# Mutating a helical minibinder against RhoE

The starting design is a 72-residue minibinder that rests two of its helices against mouse RhoE, a Rho-related GTP-binding protein. Both the structures and the binding effects described here are computed, not measured.

Target sequence: MKERRASQKLSSKSIMDPNQNVKCKIVVVGDSQCGKTALLHVFAKDCFPENYVPTVFENYTASFEIDTQRIELSLWDTSGSPYYDNVRPLSYPDSDAVLICFDISRPETLDSVLKKWKGEIQEFCPNTKMLLVGCKSDLRTDVSTLVELSNHRQTPVSYDQGANMAKQIGAATYIECSALQSENSVRDIFHVATLACVNKTNKNVKRNKSQRATKRISHMPSRPELSAVATDLRKDKAKSC

Starting design: NPEEVIREAFRQSERSMEARFSERQYRTRLRVLEKIVERLSGSDDELDRLIVRLLNRYIERVRREIERVRRQ

The predicted pose of the binder on its target:
């Protein structure tokens, strides 16, 4: 938004040497319809302003520059359906970070973080940084959501519940977003994840900044990390429910 | 068609190997493939058997790539 469009995505990016400095692979997991597709749509608008068509088994590649480093970012969208449990791990090798997403309006999706996603990531990606992402934070105050949850003696996931789950699973960071009301909150997540890939030695400093910035993620200023410069979009035929 | 979805997932994974990987990266992939084979060991489910067949083919390809890289 802050003119982060890839005005610098010109030909130099399209002829990028495959031996560029830094490759960053981020895998996104979570229960079906938890909000991870909306995260990818915001990212794709910034990086692929036209002709973006997300699929369940699609990886998305973007190239951009942070400071003096060339970043090749690969996002791997995965299906949360149990049907894919035995093939989903094929996408995990060489992941630098994993975003584990849940839906703030559906407490059972937070339960799935502990019951399913932590274990799957630790089995196949034991040393990969996990970031916990609470999606649809706008629904925490949505009246129809509150009524529906109250009918089941439930409430939306609170910030403290998400933060405590992040600590329990050993996630490096807990961040909330609302793709509907704050595209900047989504950009903040990808900013934090990309920095985690690039600046591993600064994890403690980055965590402290993230915890403070979590309360300001909907107001993220212009960071160059998300300006896409060149894109190669790979579409794979994937089954979607 | 669950069979075709499974086959496409393997095609996508195999296409990712067109990038040149280090020996370490190939061995990481090998560990994942072997864990899935072990997880499905003994299953009589037809889709699981398809997955194991595809895994074994992919494992062989990864092992050939490891040998190729080691000769360099």
């Amino acid at each position: 938004m802050k003119e982060r469009r890839a005005s610098q995505k010109l030909s130099s990016k399209s002829i990028m040497d495959p031996n560029q400095n830094v490759k960053c692979k981020i895998v996104v997991v979570g229960d079906s319809q938890c909000g991870k597709t909306a995260l990818l749509h915001v990212f794709a608008k910034d990086c692929f302003p036209e002709n973006y068509v997300p699929t369940v088994f699609e990886n998305y590649t973007a190239s951009f520059e942070i400071d003096t480093q060339r970043i090749e970012l690969s996002l791997w969208d995965t299906s949360g359906s149990p049907y894919y449990d035995n093939v989903r791990p094929l996408s995990y090798p060489d992941s630098d970070a994993v975003l584990i997403c849940f839906d703030i309006s559906r407490p059972e999706t937070l339960d799935s973080v502990l019951k399913k996603w932590k274990g799957e990531i630790q089995e196949f990606c034991p040393n990969t940084k996990m970031l916990l992402v609470g999606c649809k934070s706008d629904l925490r105050t949505d009246v129809s959501t509150l009524v529906e949850l109250s009918n089941h003696r439930q409430t939306p996931v609170s910030y403290d519940q998400g933060a405590n789950m992040a600590k329990q699973i050993g996630a490096a960071t807990y961040i909330e977003c609302s793709a509907l009301q704050s595209e900047n909150s989504v950009r903040d997540i990808f900013h934090v994840a990309t920095l985690a890939c690039v600046n591993k030695t600064n994890k403690n400093v980055k965590r402290n900044k993230s915890q403070r910035a979590t309360k300001r993620i909907s107001h993220m200023p212009s960071r160059p990390e998300l300006s896409a410069v060149a894109t190669d979009l790979r579409k794979d035929k994937a089954k979607s429910c | 068609n669950p069979e075709e979805v499974i086959r496409e997932a393997f095609r996508q994974s195999e296409r990712s190997m067109e990038a040149r990987f280090s020996e370490r990266q190939y061995r990481t992939r090998l560990r994942v493939l072997e864990k899935i084979v072990e997880r499905l060991s003994g299953s009589d489910d037809e889709l699981d058997r398809l997955i194991v067949r595809l895994l074994n083919r992919y494992i062989e390809r990864v092992r050939r790539e490891i040998e190729r890289v080691r000769r360099q």

The binder's first helix lies across a largely nonpolar surface formed by the target's Phe57, Tyr83, Tyr84, Val87 and Leu90. Its second helix covers the target's Pro89, Pro93 and Phe124, with polar contacts to Asp94 at one end and to Asn86 and Glu123 at the other.

Each trial mutates the binder and is compared with the baseline, the best design up to that point.

## Trial 1: Val32Gly

Val32, in the second helix, rests against the target's Pro89 and Phe124. With glycine in its place, the design scores far below the baseline and is set aside. No reliable bound arrangement emerges. Glycine removes the side chain and also favors helices poorly, and either effect could be responsible.

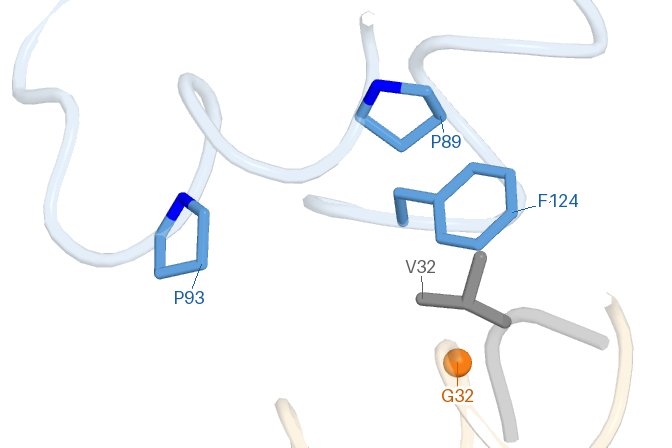
Val32Gly near Pro89, Pro93 and Phe124, with the old side chain in gray, the new residue in orange and target residues in blue. In every panel, a dashed line is a polar contact in that particular model; the discussion ignores those that don't recur across predictions.

## Trial 2: Ser13Leu

Ser13, in the first helix, touches the target's Leu90. Mutation to leucine brings a predicted gain and becomes the baseline. Leu13 reaches the target's Phe57 as well as Leu90, probably filling a nonpolar space that the small, polar serine leaves open. Nearby contacts adjust, and the binder's Ile36 now also meets Leu90.

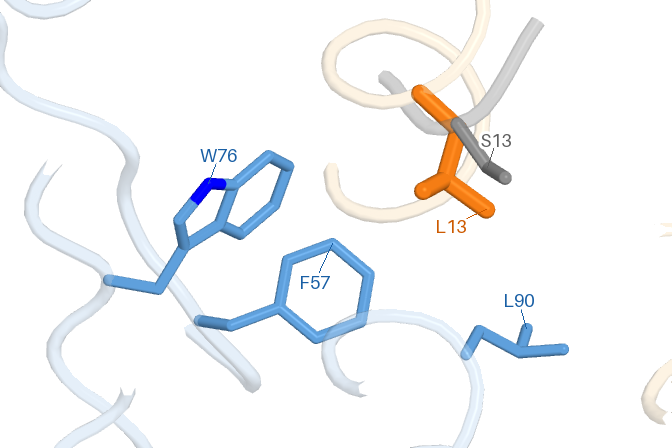
Ser13Leu with target residues Phe57, Trp76 and Leu90.

## Trial 3: Val32Glu

In this baseline, Val32 contacts the target's Pro93 and Phe124. The glutamate variant is expected to be a much weaker binder and is dropped. Glu32 hydrogen-bonds to the backbone of the target's Asp94 but leaves Phe124, while the binder's Gln25, Thr28 and Arg29 lose packing against Pro93 or Asp94. A charge on this nonpolar patch appears to displace the helix.

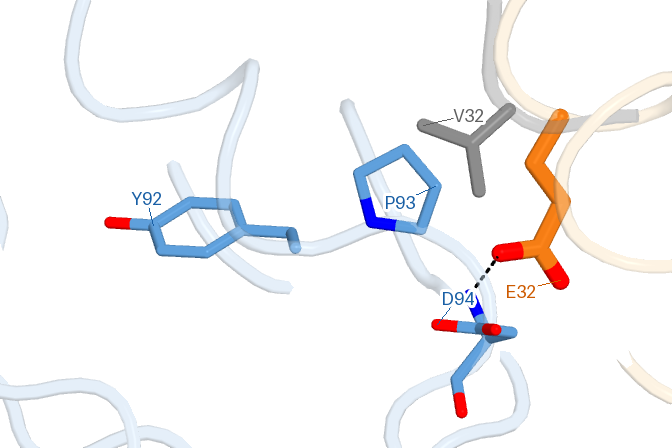
Val32Glu with target residues Tyr92, Pro93 and Asp94, the old binder superimposed on the new pose.

## Trial 4: Ile51Pro

Ile51 reaches from the third helix to the target's Val87. Proline causes a large predicted loss, so isoleucine stays. Pro51 has no persistent contact with the target, and the binder's Val5, Ile6 and Leu13 each lose a partner. Proline lacks the backbone NH that a helix needs, so a distortion may spread through the binder.

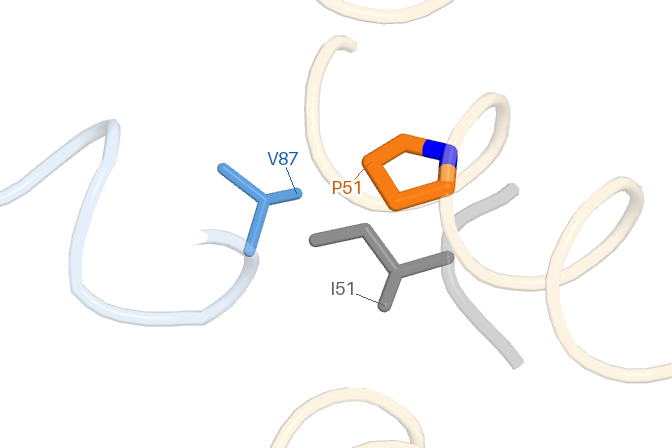
Ile51Pro with target residue Val87.

## Trial 5: Leu13Trp

Leu13 lies against the target's Phe57 and Leu90. Tryptophan scores level with it and is not adopted. The ring keeps both partners and hydrogen-bonds to the Leu90 backbone, but the binder's Leu55 loses contact with Leu90. The site seems to accept extra bulk without rewarding it.

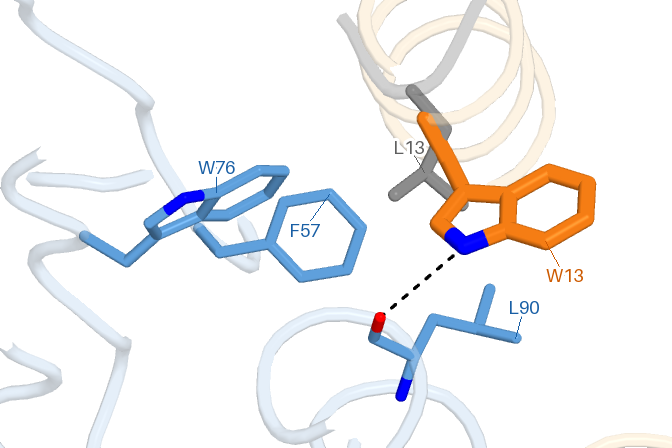
Leu13Trp with target residues Phe57, Trp76 and Leu90.

## Trial 6: Pro2His

Pro2, at the start of the first helix, touches the target's Tyr83. With histidine, the design scores above the baseline and replaces it. His2 contacts both Tyr83 and Tyr84 and hydrogen-bonds to the latter. A polar ring plausibly suits tyrosines, which offer both an aromatic face and a hydroxyl group.

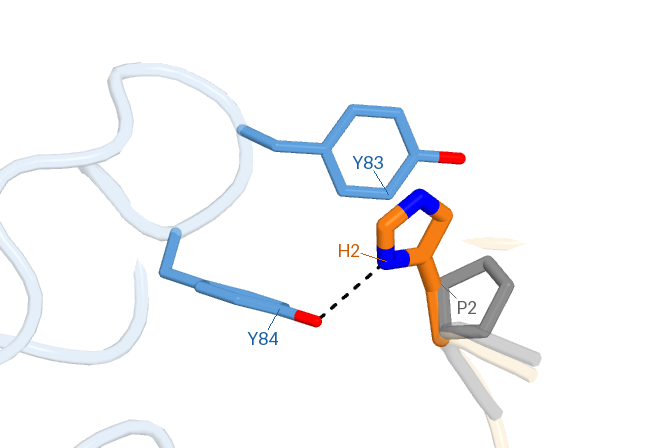
Pro2His with target residues Tyr83 and Tyr84.

## Trial 7: Ser16Ile/Leu33Ala

Ser16, in the first helix, has no lasting target contact, whereas Leu33, in the second, meets the target's Leu90. The double mutant is expected to be a stronger binder, and both mutations enter the baseline.

Ile16 reaches the target's Trp76, and Ala33 only grazes Leu90. The binder's Val32 gains contacts with Pro89 and Leu90, and its Phe10 with Val87. Isoleucine may extend the nonpolar interface while alanine lets its neighbors settle closer, but their contributions cannot be separated.

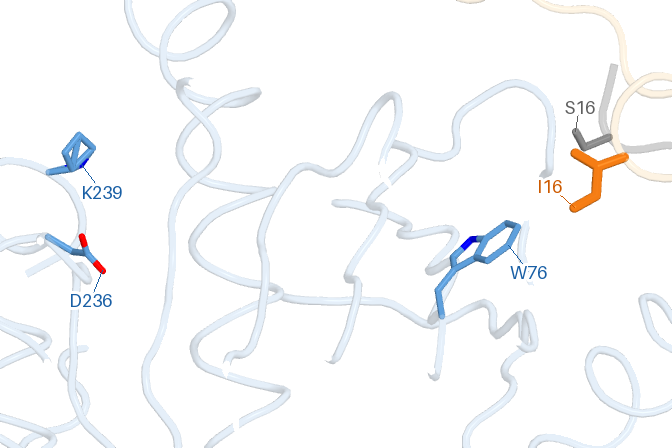
Ser16Ile with target residues Trp76, Asp236 and Lys239.

## Trial 8: His2Pro/Val5Pro

His2 engages the target's Tyr83 and Tyr84, and Val5 contacts its Pro54, Thr55 and Tyr84. Proline at both positions produces no clear predicted change, and the baseline stands. Pro2 touches both tyrosines without a hydrogen bond, while Pro5 retains only Tyr84. Helices tolerate proline best near their start, but the contacts do not explain why the benefit of histidine is not missed.

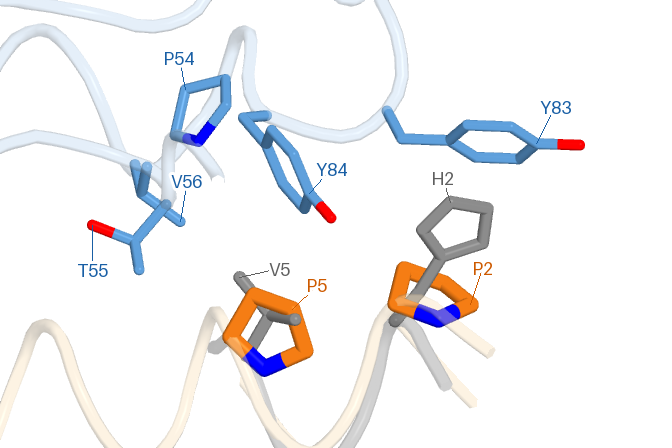
His2Pro/Val5Pro with target residues Pro54, Thr55, Val56, Tyr83 and Tyr84.

## Trial 9: Lys35Val

Lys35, in the second helix, lies along the target's Glu123 and Phe124 and hydrogen-bonds to the Glu123 backbone. The valine variant scores about the same and is not kept. Val35 touches only Phe124, which suggests that the hydrogen bond contributes little.

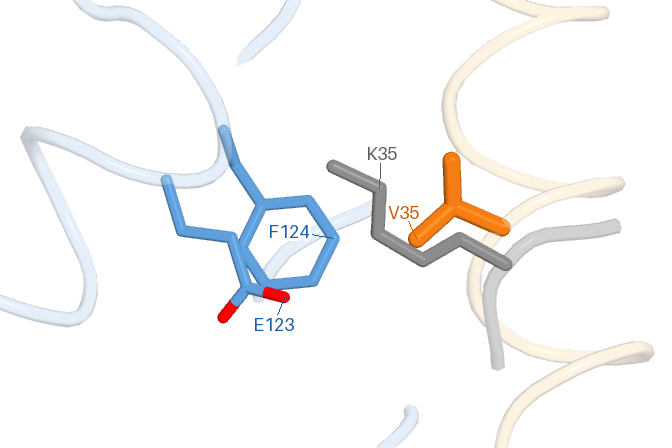
Lys35Val with target residues Glu123 and Phe124.

## Trial 10: Arg39Tyr

One turn further along, Arg39 hydrogen-bonds to the target's Asn86, forms a salt bridge with Glu123 and touches Phe124. Tyrosine gives neither a predicted gain nor a loss, so arginine remains. Tyr39 hydrogen-bonds to Glu123 and lies against it and Phe124, apparently a fair exchange for the charged interaction.

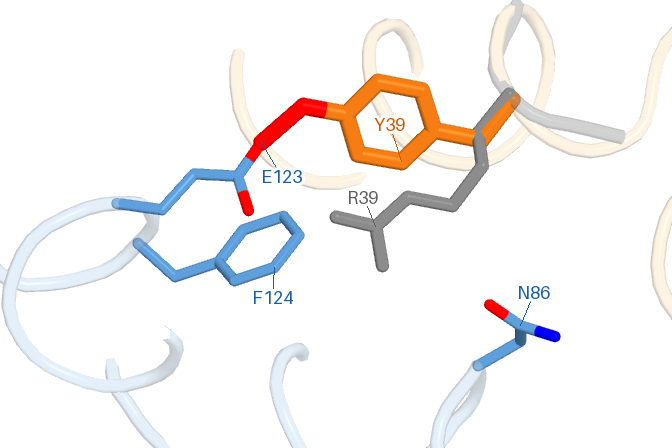
Arg39Tyr with target residues Asn86, Glu123 and Phe124.

## Trial 11: Phe10Met

Phe10, in the first helix, covers the target's Val87 and Leu90. The methionine variant is expected to bind about as well, leaving the baseline unchanged. Met10 keeps only Leu90, while the binder's Leu13 picks up Trp76. A flexible nonpolar side chain seems able to stand in for the ring.

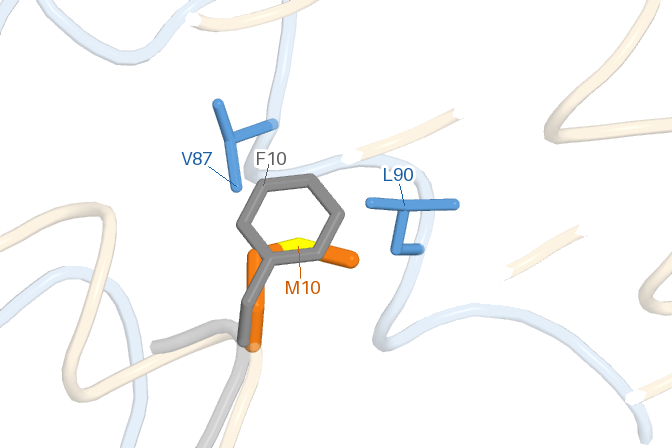
Phe10Met with target residues Val87 and Leu90.

## Trial 12: Leu40Val

Leu40, late in the second helix, rests on the target's Asn86. Shortening it to valine leaves predicted binding essentially unchanged, and leucine is retained. Val40 makes the same contact, so the extra length is probably unnecessary.

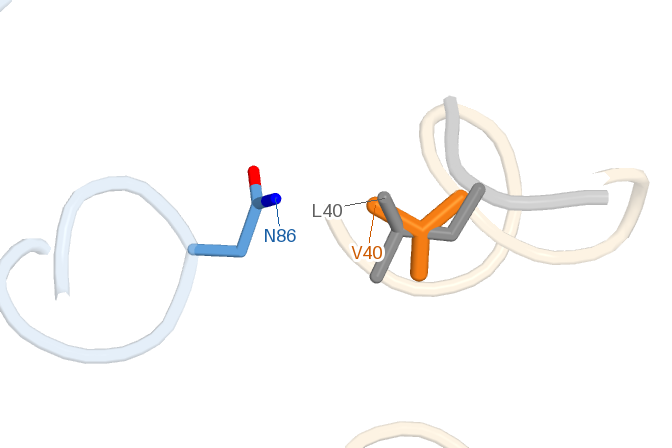
Leu40Val with target residue Asn86.

## Trial 13: Arg39Lys

Arg39 spans the target's Asn86, Glu123 and Phe124. Lysine scores on a par with it and is not carried forward. Only the salt bridge to Glu123 survives. Arginine, tyrosine and lysine all reach this glutamate, which may be why they are interchangeable.

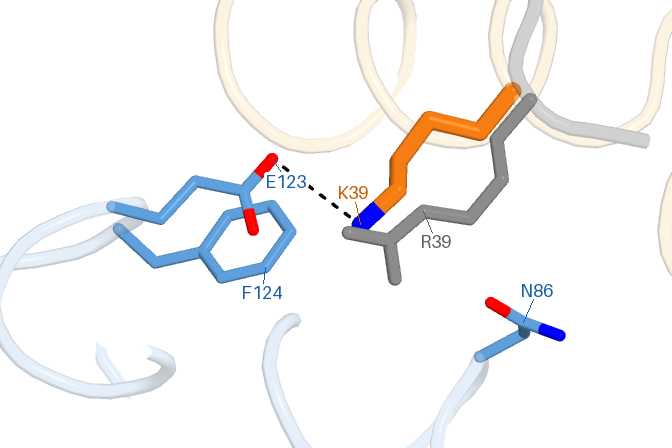
Arg39Lys with target residues Asn86, Glu123 and Phe124.

## Trial 14: Arg15Val

Arg15, in the first helix, makes no consistent contact with the target. Valine has no appreciable predicted effect, and the baseline holds. Val15 does not engage the target either, as befits a position outside the interface.

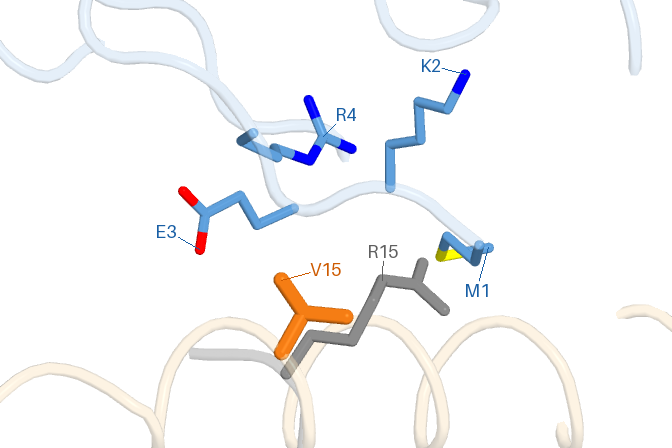
Arg15Val with target residues Met1, Lys2, Glu3 and Arg4.

## Trial 15: Leu13Asn/Arg29Leu

Leu13 contacts the target's Phe57 and Leu90. Arg29, in the second helix, touches the target's Pro93 and forms a salt bridge with Asp94, although it also lies near the like-charged Lys25. Together the mutations bring a large predicted loss and are discarded.

Asn13 leaves Phe57 and only brushes Trp76, Leu90 and Ser91, while the binder's Val5 and Ala9 lose contacts with target residues 54–56. Leu29 keeps Pro93 but cannot form the salt bridge. A small polar residue at position 13 would fit the lesson of trial 2, but either mutation could account for the loss.

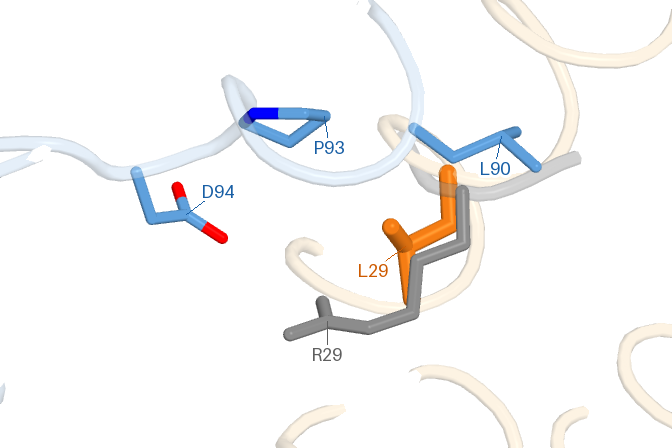
Arg29Leu with target residues Leu90, Pro93 and Asp94.

## Trial 16: Val32Asn

Val32 now contacts the target's Pro89, Leu90 and Phe124. Asparagine scores roughly even with the baseline and is not adopted. Asn32 keeps only Phe124, so full nonpolar packing seems dispensable here. Unlike glycine and glutamate, tried on earlier baselines, asparagine supplies an uncharged side chain of about valine's size.

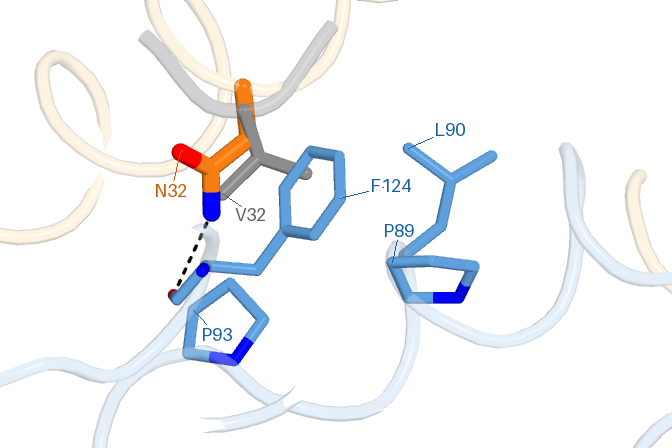
Val32Asn with target residues Pro89, Leu90, Pro93 and Phe124.

## Trial 17: Leu13Tyr/Lys35Tyr

Leu13 sits against the target's Phe57 and Leu90, and Lys35 against its Glu123 and Phe124. With tyrosine at both positions, the design is expected to bind much like the baseline, which stays in place.

Tyr13 keeps leucine's partners and adds hydrogen bonds to the target's Ser91 and the Val87 backbone. Tyr35 keeps lysine's partners and hydrogen-bonds to Glu123. However, the binder's Gln12 loses its hydrogen bond to the Phe57 backbone and its Ile36 leaves Leu90, so new and lost interactions may cancel.

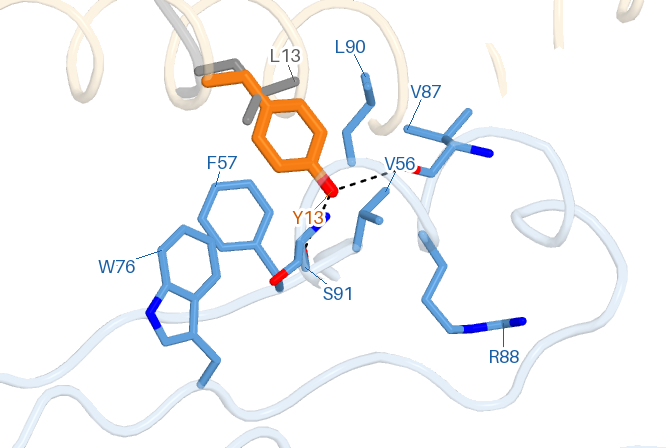
Leu13Tyr with target residues Val56, Phe57, Trp76, Val87, Arg88, Leu90 and Ser91, the old binder superimposed on the new pose.

## The resulting design

The best design is the one from trial 7, carrying Pro2His/Ser13Leu/Ser16Ile/Leu33Ala. It scores far above the starting design, and its interface is modelled with confidence.

Final design: NHEEVIREAFRQLERIMEARFSERQYRTRLRVAEKIVERLSGSDDELDRLIVRLLNRYIERVRREIERVRRQ

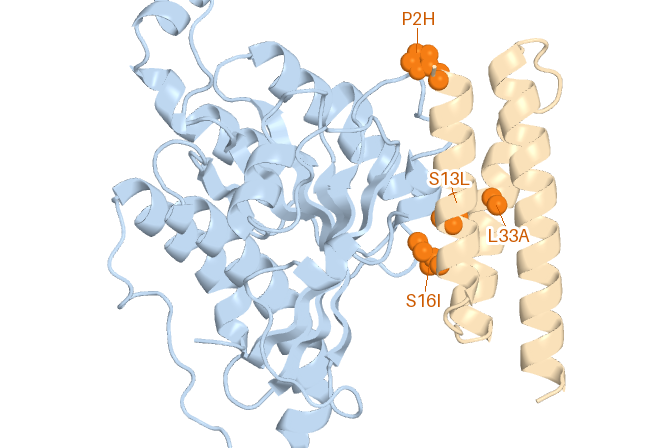
The final complex, with the target in pale blue, the binder in pale orange and the side chains that differ from the start as orange spheres.

## What RhoE asks of a binder

The predictions favor nonpolar coverage of the target's Phe57, Val87, Pro89, Leu90 and Phe124, supplied largely by binder positions 6, 9, 10, 13, 32 and 36. Position 13 suits a large hydrophobic side chain: leucine is sufficient, and aromatic rings show no advantage. Position 10 accepts phenylalanine or methionine, and position 32 a compact, uncharged residue. Isoleucine at 16, reaching the target's Trp76, is favored together with alanine at 33.

At the edges, histidine at position 2 suits the target's Tyr83 and Tyr84, although proline does as well when position 5 is also proline. Positions 35, 39 and 40 tolerate the substitutions tried, and extra hydrogen bonds do not reliably bring a predicted gain.

The predictions disfavor glycine or glutamate at 32, proline at 51 in the third helix, and the combined loss of the hydrophobic residue at 13 and the arginine at 29 that pairs with the target's Asp94.